Engineer: A tryptophan sits on a strand at the site we are examining, in a DUF4279 domain-containing protein from Bacillaceae.

The target is: MIIFFMNQFKSILELNNIEERNMDHTSVMTYFEIKGDNFPIEYVTKLLEINPTNSYIKGEEIITTRKRKIIPIKRRYRTYTSWKLSTNYIETLDANKQAKEIIGSLLSKVNELIAIKRIYECEFVLMQVPIIENGCCSGIWYDQDVINFCSKIEASIEIDLFANPYESDWDLDD

The starting minibinder is: PPRQVRIQIRIYVDADGFLVVIVRGMGERWRVRVDIGEERRVTPVARDDDGQRLTIVLTFSPERLAIDVTVR

In silico complex, binder last:
Amino acid sequence: MIIFFMNQFKSILELNNIEERNMDHTSVMTYFEIKGDNFPIEYVTKLLEINPTNSYIKGEEIITTRKRKIIPIKRRYRTYTSWKLSTNYIETLDANKQAKEIIGSLLSKVNELIAIKRIYECEFVLMQVPIIENGCCSGIWYDQDVINFCSKIEASIEIDLFANPYESDWDLDD
Amino acid sequence: PPRQVRIQIRIYVDADGFLVVIVRGMGERWRVRVDIGEERRVTPVARDDDGQRLTIVLTFSPERLAIDVTVR
């Protein structure tokens, strides 16, 4: 069923791409984040037995290489501690698959996650950042496995979606 | 002129077992029981922004939460 559905979905997308011509592809990045004031990054890493893709500590200076402002760059500091397990941006229409991939490594760690949340008063977030090209309808969906797991560990699902404009009419006007 | 549109959505299950969906920038919030066994389609939320129409449709079903976004 899933393989058949994916094949039909791919065929529909290919026809639409031909008809719209020069369409860019939708991409999605997904991460699971533990965030809080001062939980110990190394302890969390050991307890979960998962190396984070990225982490930082509250109060740590944010280093930037961009110096475009006329006003001197003020030092900026992290306002919370963060532990993230992330994908790269992947060209896909299957955001649920990415969510399940990230969650898959966490499924055996429910008790550990709950303990971390209770001890350190952390927030858990499953974040998805889709970038949609040409304003096309996206098929973002979450199955019950994703919803139930996030509910079990008291995580929110967040979507930070960017829809880029249609290229044809707007590019000609600029 | 057309520009990039940013949409932020938060989804969680509250203490009473309701699935809550919040769409920022549109002032919309939905609260639906997680254990409802039939499909429920929520009225589309639409916003006009400099000749662009943003539409968000939420579909709740026993198998999934689906989110369709269109910028036209």

How do they meet?

Analyst: The binder's first strand pairs with target I157 through A163, while its last strand runs along the stretch containing that tryptophan, W141. All structures and outcomes here come from computer prediction, with nothing measured in an assay.

Engineer: Hypothetically, would I9L/P62R make the binder worse or better?

Analyst: Neither, by prediction, so the start remains the running best. Binder L9 keeps isoleucine's packing and backbone hydrogen bond with target I159. Binder positions 62 and 63 lose their bonds to target Q144, apparently at little net cost.

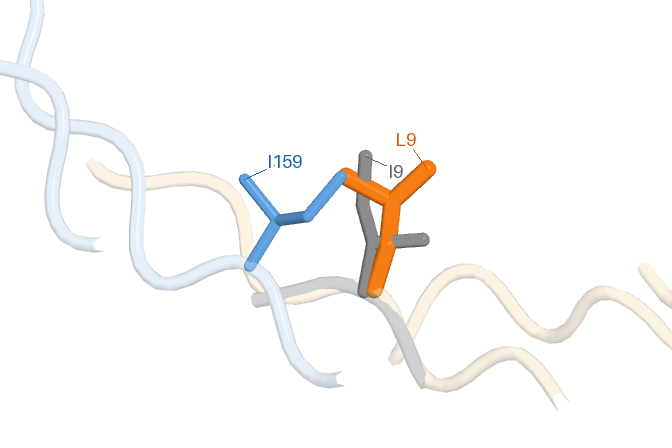
I9L beside target I159, with the old side chain gray, the new one orange and target residues blue. Dashes in these pictures mark polar contacts in a single prediction; the text goes by what most predictions agree on, which may be fewer bonds.

Engineer: Suppose someone swapped in Q8V/I67P/V69A. Would that be an upgrade?

Analyst: No, a large predicted downgrade. The binder docks differently, losing I67's backbone bond and packing with target I140, and V69's packing against target L161. Proline lacks an amide hydrogen, so it plausibly disrupts strand pairing. Position 8 stays peripheral.

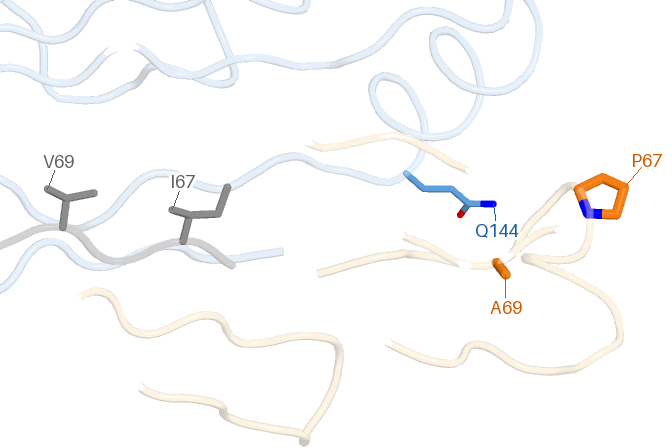
I67P/V69A near target Q144, with the old binder laid onto the new pose.

Engineer: Weaker or stronger with I9L/L65P?

Analyst: Much weaker, as modelled. Binder L9 still holds target I159, but P65 loses the backbone bond to target Y142. The pose shifts, and neighboring bonds to target Q144 and I140 go too. Since I9L appeared in a neutral step, the proline is the likelier cause.

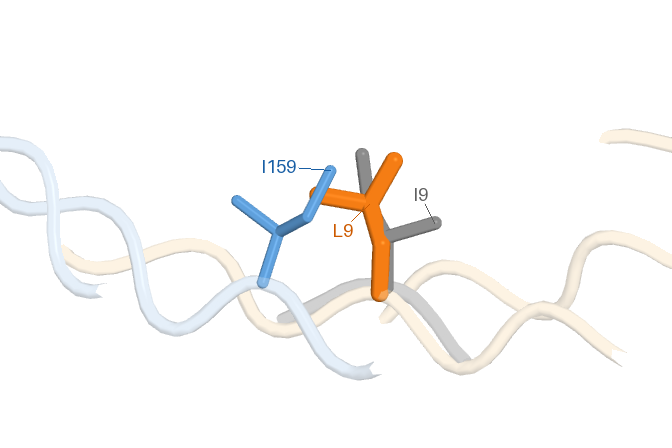
I9L beside target I159.

Engineer: Should I prioritize I9K/D68Y?

Analyst: No, predicted binding falls. Binder K9 keeps its contacts with target I159, and Y68 gains packing against target S138 and G139, but binder V71 loses its backbone bond to target G135. Lysine's charge may suit the nonpolar I159 poorly, though the mutations aren't separated.

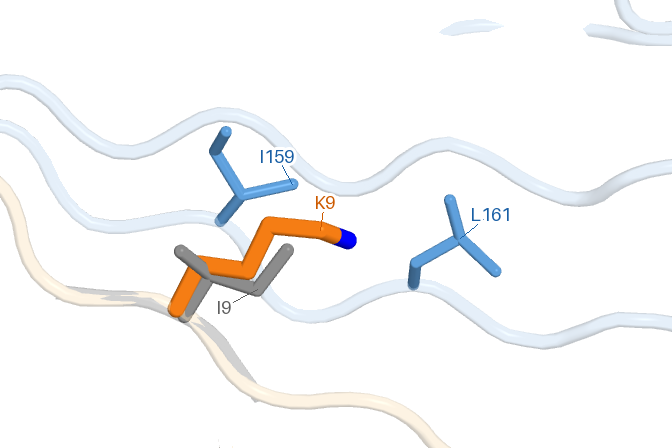
I9K with target I159 and L161.

Engineer: Suppose E63K/I67Q were present. Would this be a poorer binder?

Analyst: Yes, a poorer one in the prediction. It takes another pose, with binder K63 no longer bonded to target Q144 and Q67 off target I140. Polar glutamine probably substitutes badly for isoleucine against a hydrocarbon side chain.

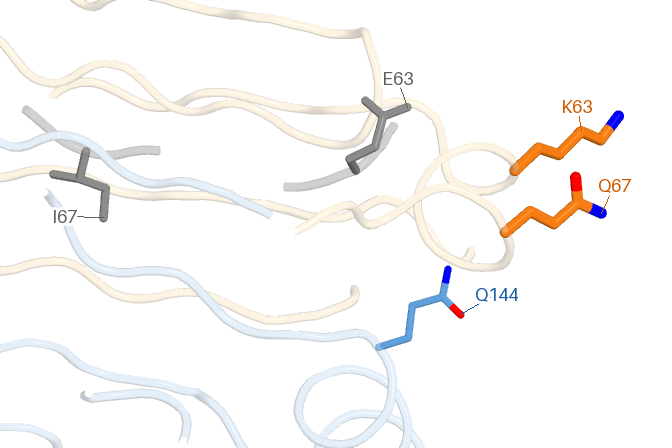
I67Q/E63K near target Q144, with the old binder laid onto the new pose.

Engineer: Would L65M/I67F bind better or worse than the running best?

Analyst: Far worse, computationally. The original binder residues pair with target Y142 and I140, whereas this variant cannot be placed reliably. Both replacements are hydrophobic, which suggests that shape matters as well.

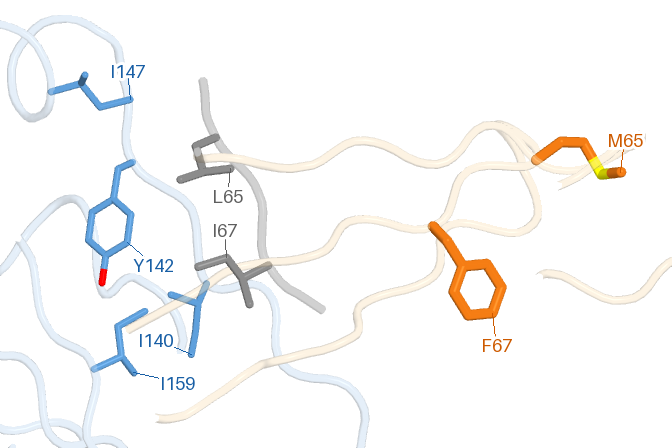
I67F/L65M laid onto the earlier pose, with target I140, Y142, I147 and I159.

Engineer: What would P2E/I9A/L19Q do, hypothetically?

Analyst: Make predicted binding much worse. Binder E2 gives up proline's packing on target P165, short A9 keeps only the backbone bond to target I159, and Q19 loses a faint contact with target I147. The pose shifts, breaking bonds to target Q144 and G135. Reduced nonpolar contact is a plausible shared cause.

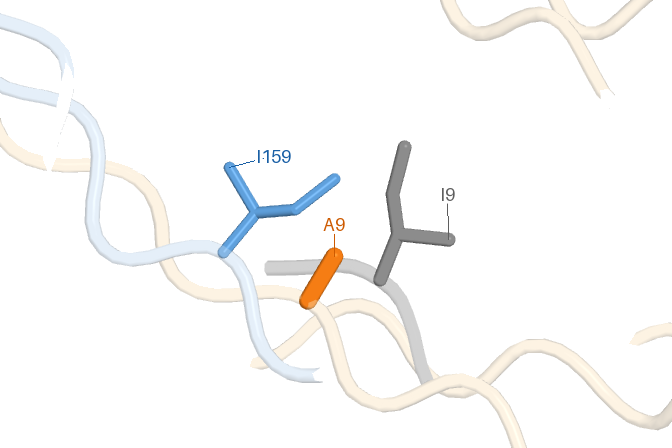
I9A beside target I159.

Engineer: Would swapping in Q8E/Q52I/I67K be an upgrade?

Analyst: No, a predicted downgrade, with a different pose. Binder E8 puts a negative charge near target D160, inviting repulsion, and K67 abandons target I140. Binder position 52 is away from the interface before and after.

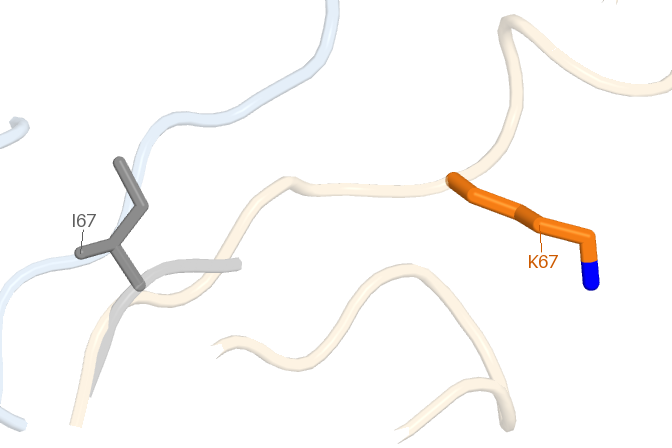
I67K, with the old binder laid onto the new pose and no target residue near enough to draw.

Engineer: And V5A/L19N, weaker or stronger?

Analyst: Weaker, by prediction. Binder A5 retains the backbone bond to target A163, while N19 loses leucine's slight touch on target I147. Bonds to target Q144 and G135 vanish elsewhere, which these small local changes don't readily explain.

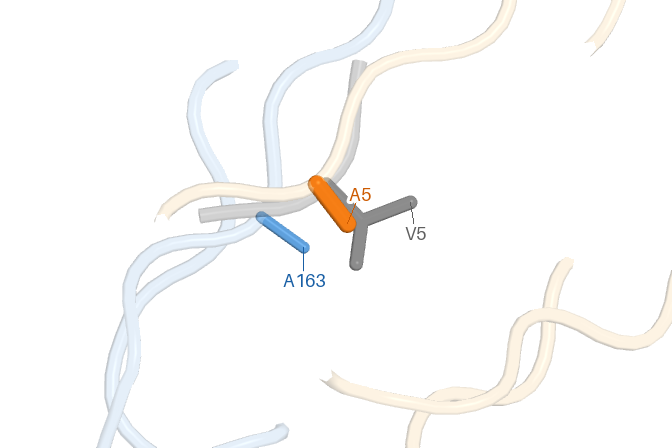
V5A beside target A163.

Engineer: Does I7M/E63I/L65E deserve priority?

Analyst: No, modelled binding drops sharply. Binder M7 keeps its backbone bond to target L161 but stops packing there. In the changed pose, binder I63 and E65 lose their hold on target Q144 and Y142. Both strands suffer, so no single mutation can be blamed.

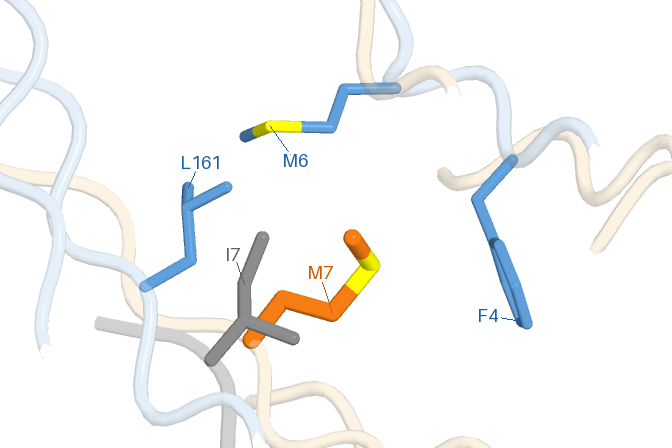
I7M with target F4, M6 and L161.

Engineer: With I9K/L19I present, would the binder be poorer?

Analyst: Yes, far poorer in the prediction, with no trustworthy placement. Binder I9 and L19 originally lie against target I159 and just within reach of target I147. Both steps containing K9 fare badly, consistent with that spot disliking charge, though each includes another mutation.

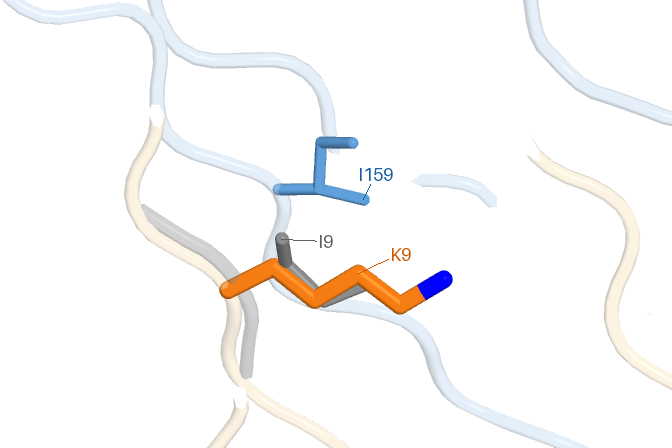
I9K beside target I159.

Engineer: How would R3L/P62H/V69A compare with the running best?

Analyst: It is predicted to bind better, and becomes the running best. Binder A69 loses packing against target L161 but gains a backbone bond to target C137, which may extend the strand pairing. H62 loses proline's backbone bond to target Q144, and L3, like arginine, only grazes target A163 and P165. This step alone cannot assign credit.

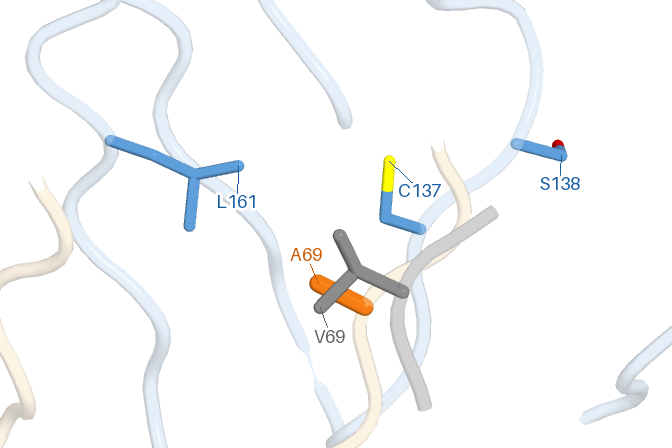
V69A with target C137, S138 and L161.

Engineer: On that design, would R64F/T70A make binding worse or better?

Analyst: Much worse, as computed, and no dependable pose emerges. Binder R64 had packed against target W141, while T70 only brushed target G135 and C136. Arginine can lay its positive, flat end against an aromatic ring, an interaction phenylalanine may not replace.

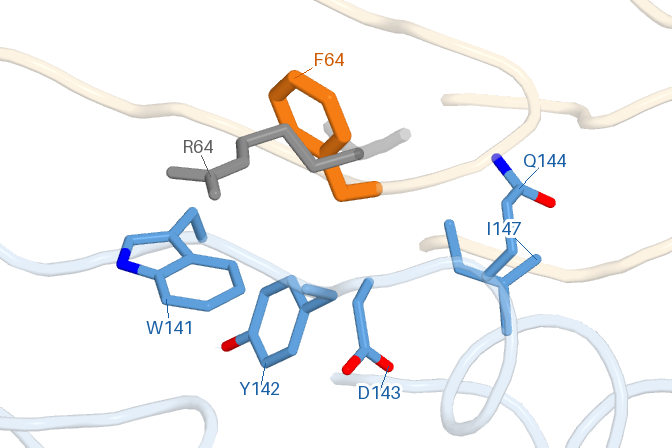
R64F laid onto the earlier pose, with target W141, Y142, D143, Q144 and I147.

Engineer: Suppose R6G/I9L/R10K were swapped in. An upgrade?

Analyst: No, a steep predicted downgrade. Binder G6 forfeits arginine's salt bridge to target D160 and its packing on target F162. K10 still lies against target S156 and E158 but loses the salt bridge, while L9 keeps its contacts. The pose shifts, and binder P2 leaves target P165. The arginines probably matter, and glycine may also loosen the strand.

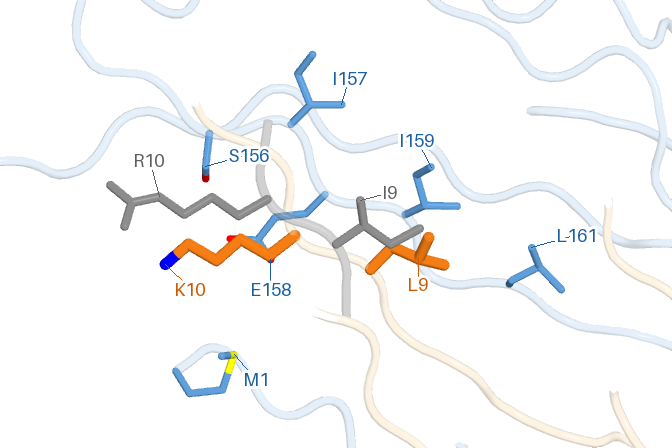
R10K/I9L with target S156, I157, E158, I159 and L161.

Engineer: Is the binder weaker or stronger with L3R/A69V?

Analyst: Stronger, by prediction, so this is now the running best. Both mutations restore starting residues. Binder V69 regains packing on target L161 while keeping the bond to target C137, so that bond doesn't require alanine. Binder D68 now packs against target S138, and R3 remains marginal. Valine's extra nonpolar contact is the likelier benefit.

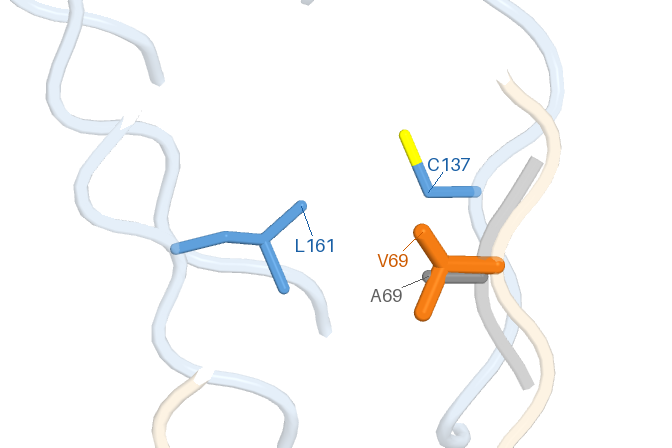
A69V with target C137 and L161.

Engineer: Should I prioritize Q8R/L65I/A66P?

Analyst: No, expected binding falls steeply. Binder R8 gains packing on target D160, and I65 adds target I147 while staying bonded to target Y142. P66, like alanine, scarcely meets the target, yet binder positions 68, 69 and 71 lose their contacts with target S138, C137 and G135. Proline may distort the strand beyond it.

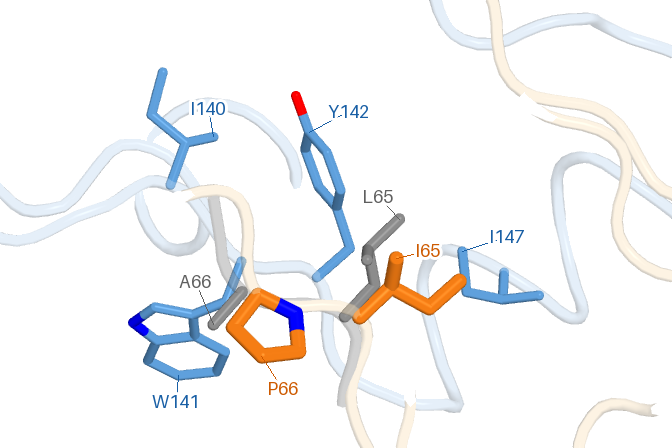
L65I/A66P with target I140, W141, Y142 and I147.

Engineer: Which design is best overall?

Analyst: The one left after L3R/A69V: PPRQVRIQIRIYVDADGFLVVIVRGMGERWRVRVDIGEERRVTPVARDDDGQRLTIVLTFSHERLAIDVTVR

It differs from the start only by P62H, yet is predicted to bind far better, with a confidently modelled interface. The histidine makes little contact itself, so the gain isn't directly explained. It may help seat the last strand, where binder D68, V69 and R72 now engage target S138, C137 and Y166.

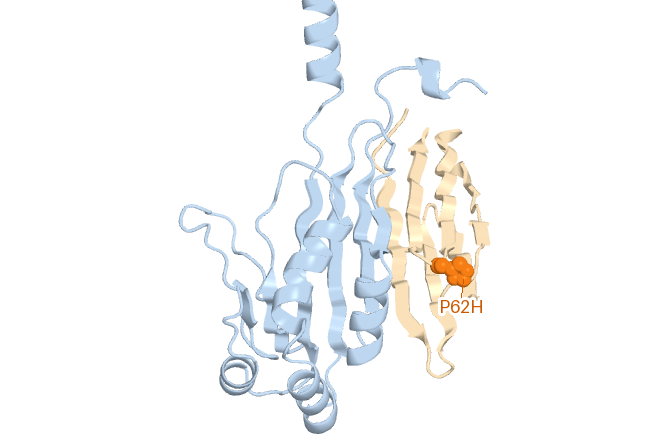
The final complex, with the target pale blue, the binder pale orange and the changed side chain as orange spheres.

Engineer: So what does this target want?

Analyst: The predictions favor two well-paired binder strands, with histidine at 62 in the loop before the last one. Aliphatic side chains suit binder positions 7, 9, 67 and 69, against target L161, I159 and I140, and binder I11 packs on target Y142 and I157. They favor keeping leucine at 65 and arginines at 6, 10 and 64, facing target D160, E158 and W141. They disfavor proline at binder positions 65 through 67, polar or bulky replacements at 67, lysine or alanine at 9, and an acid beside target D160, although those lessons all come from combined mutations.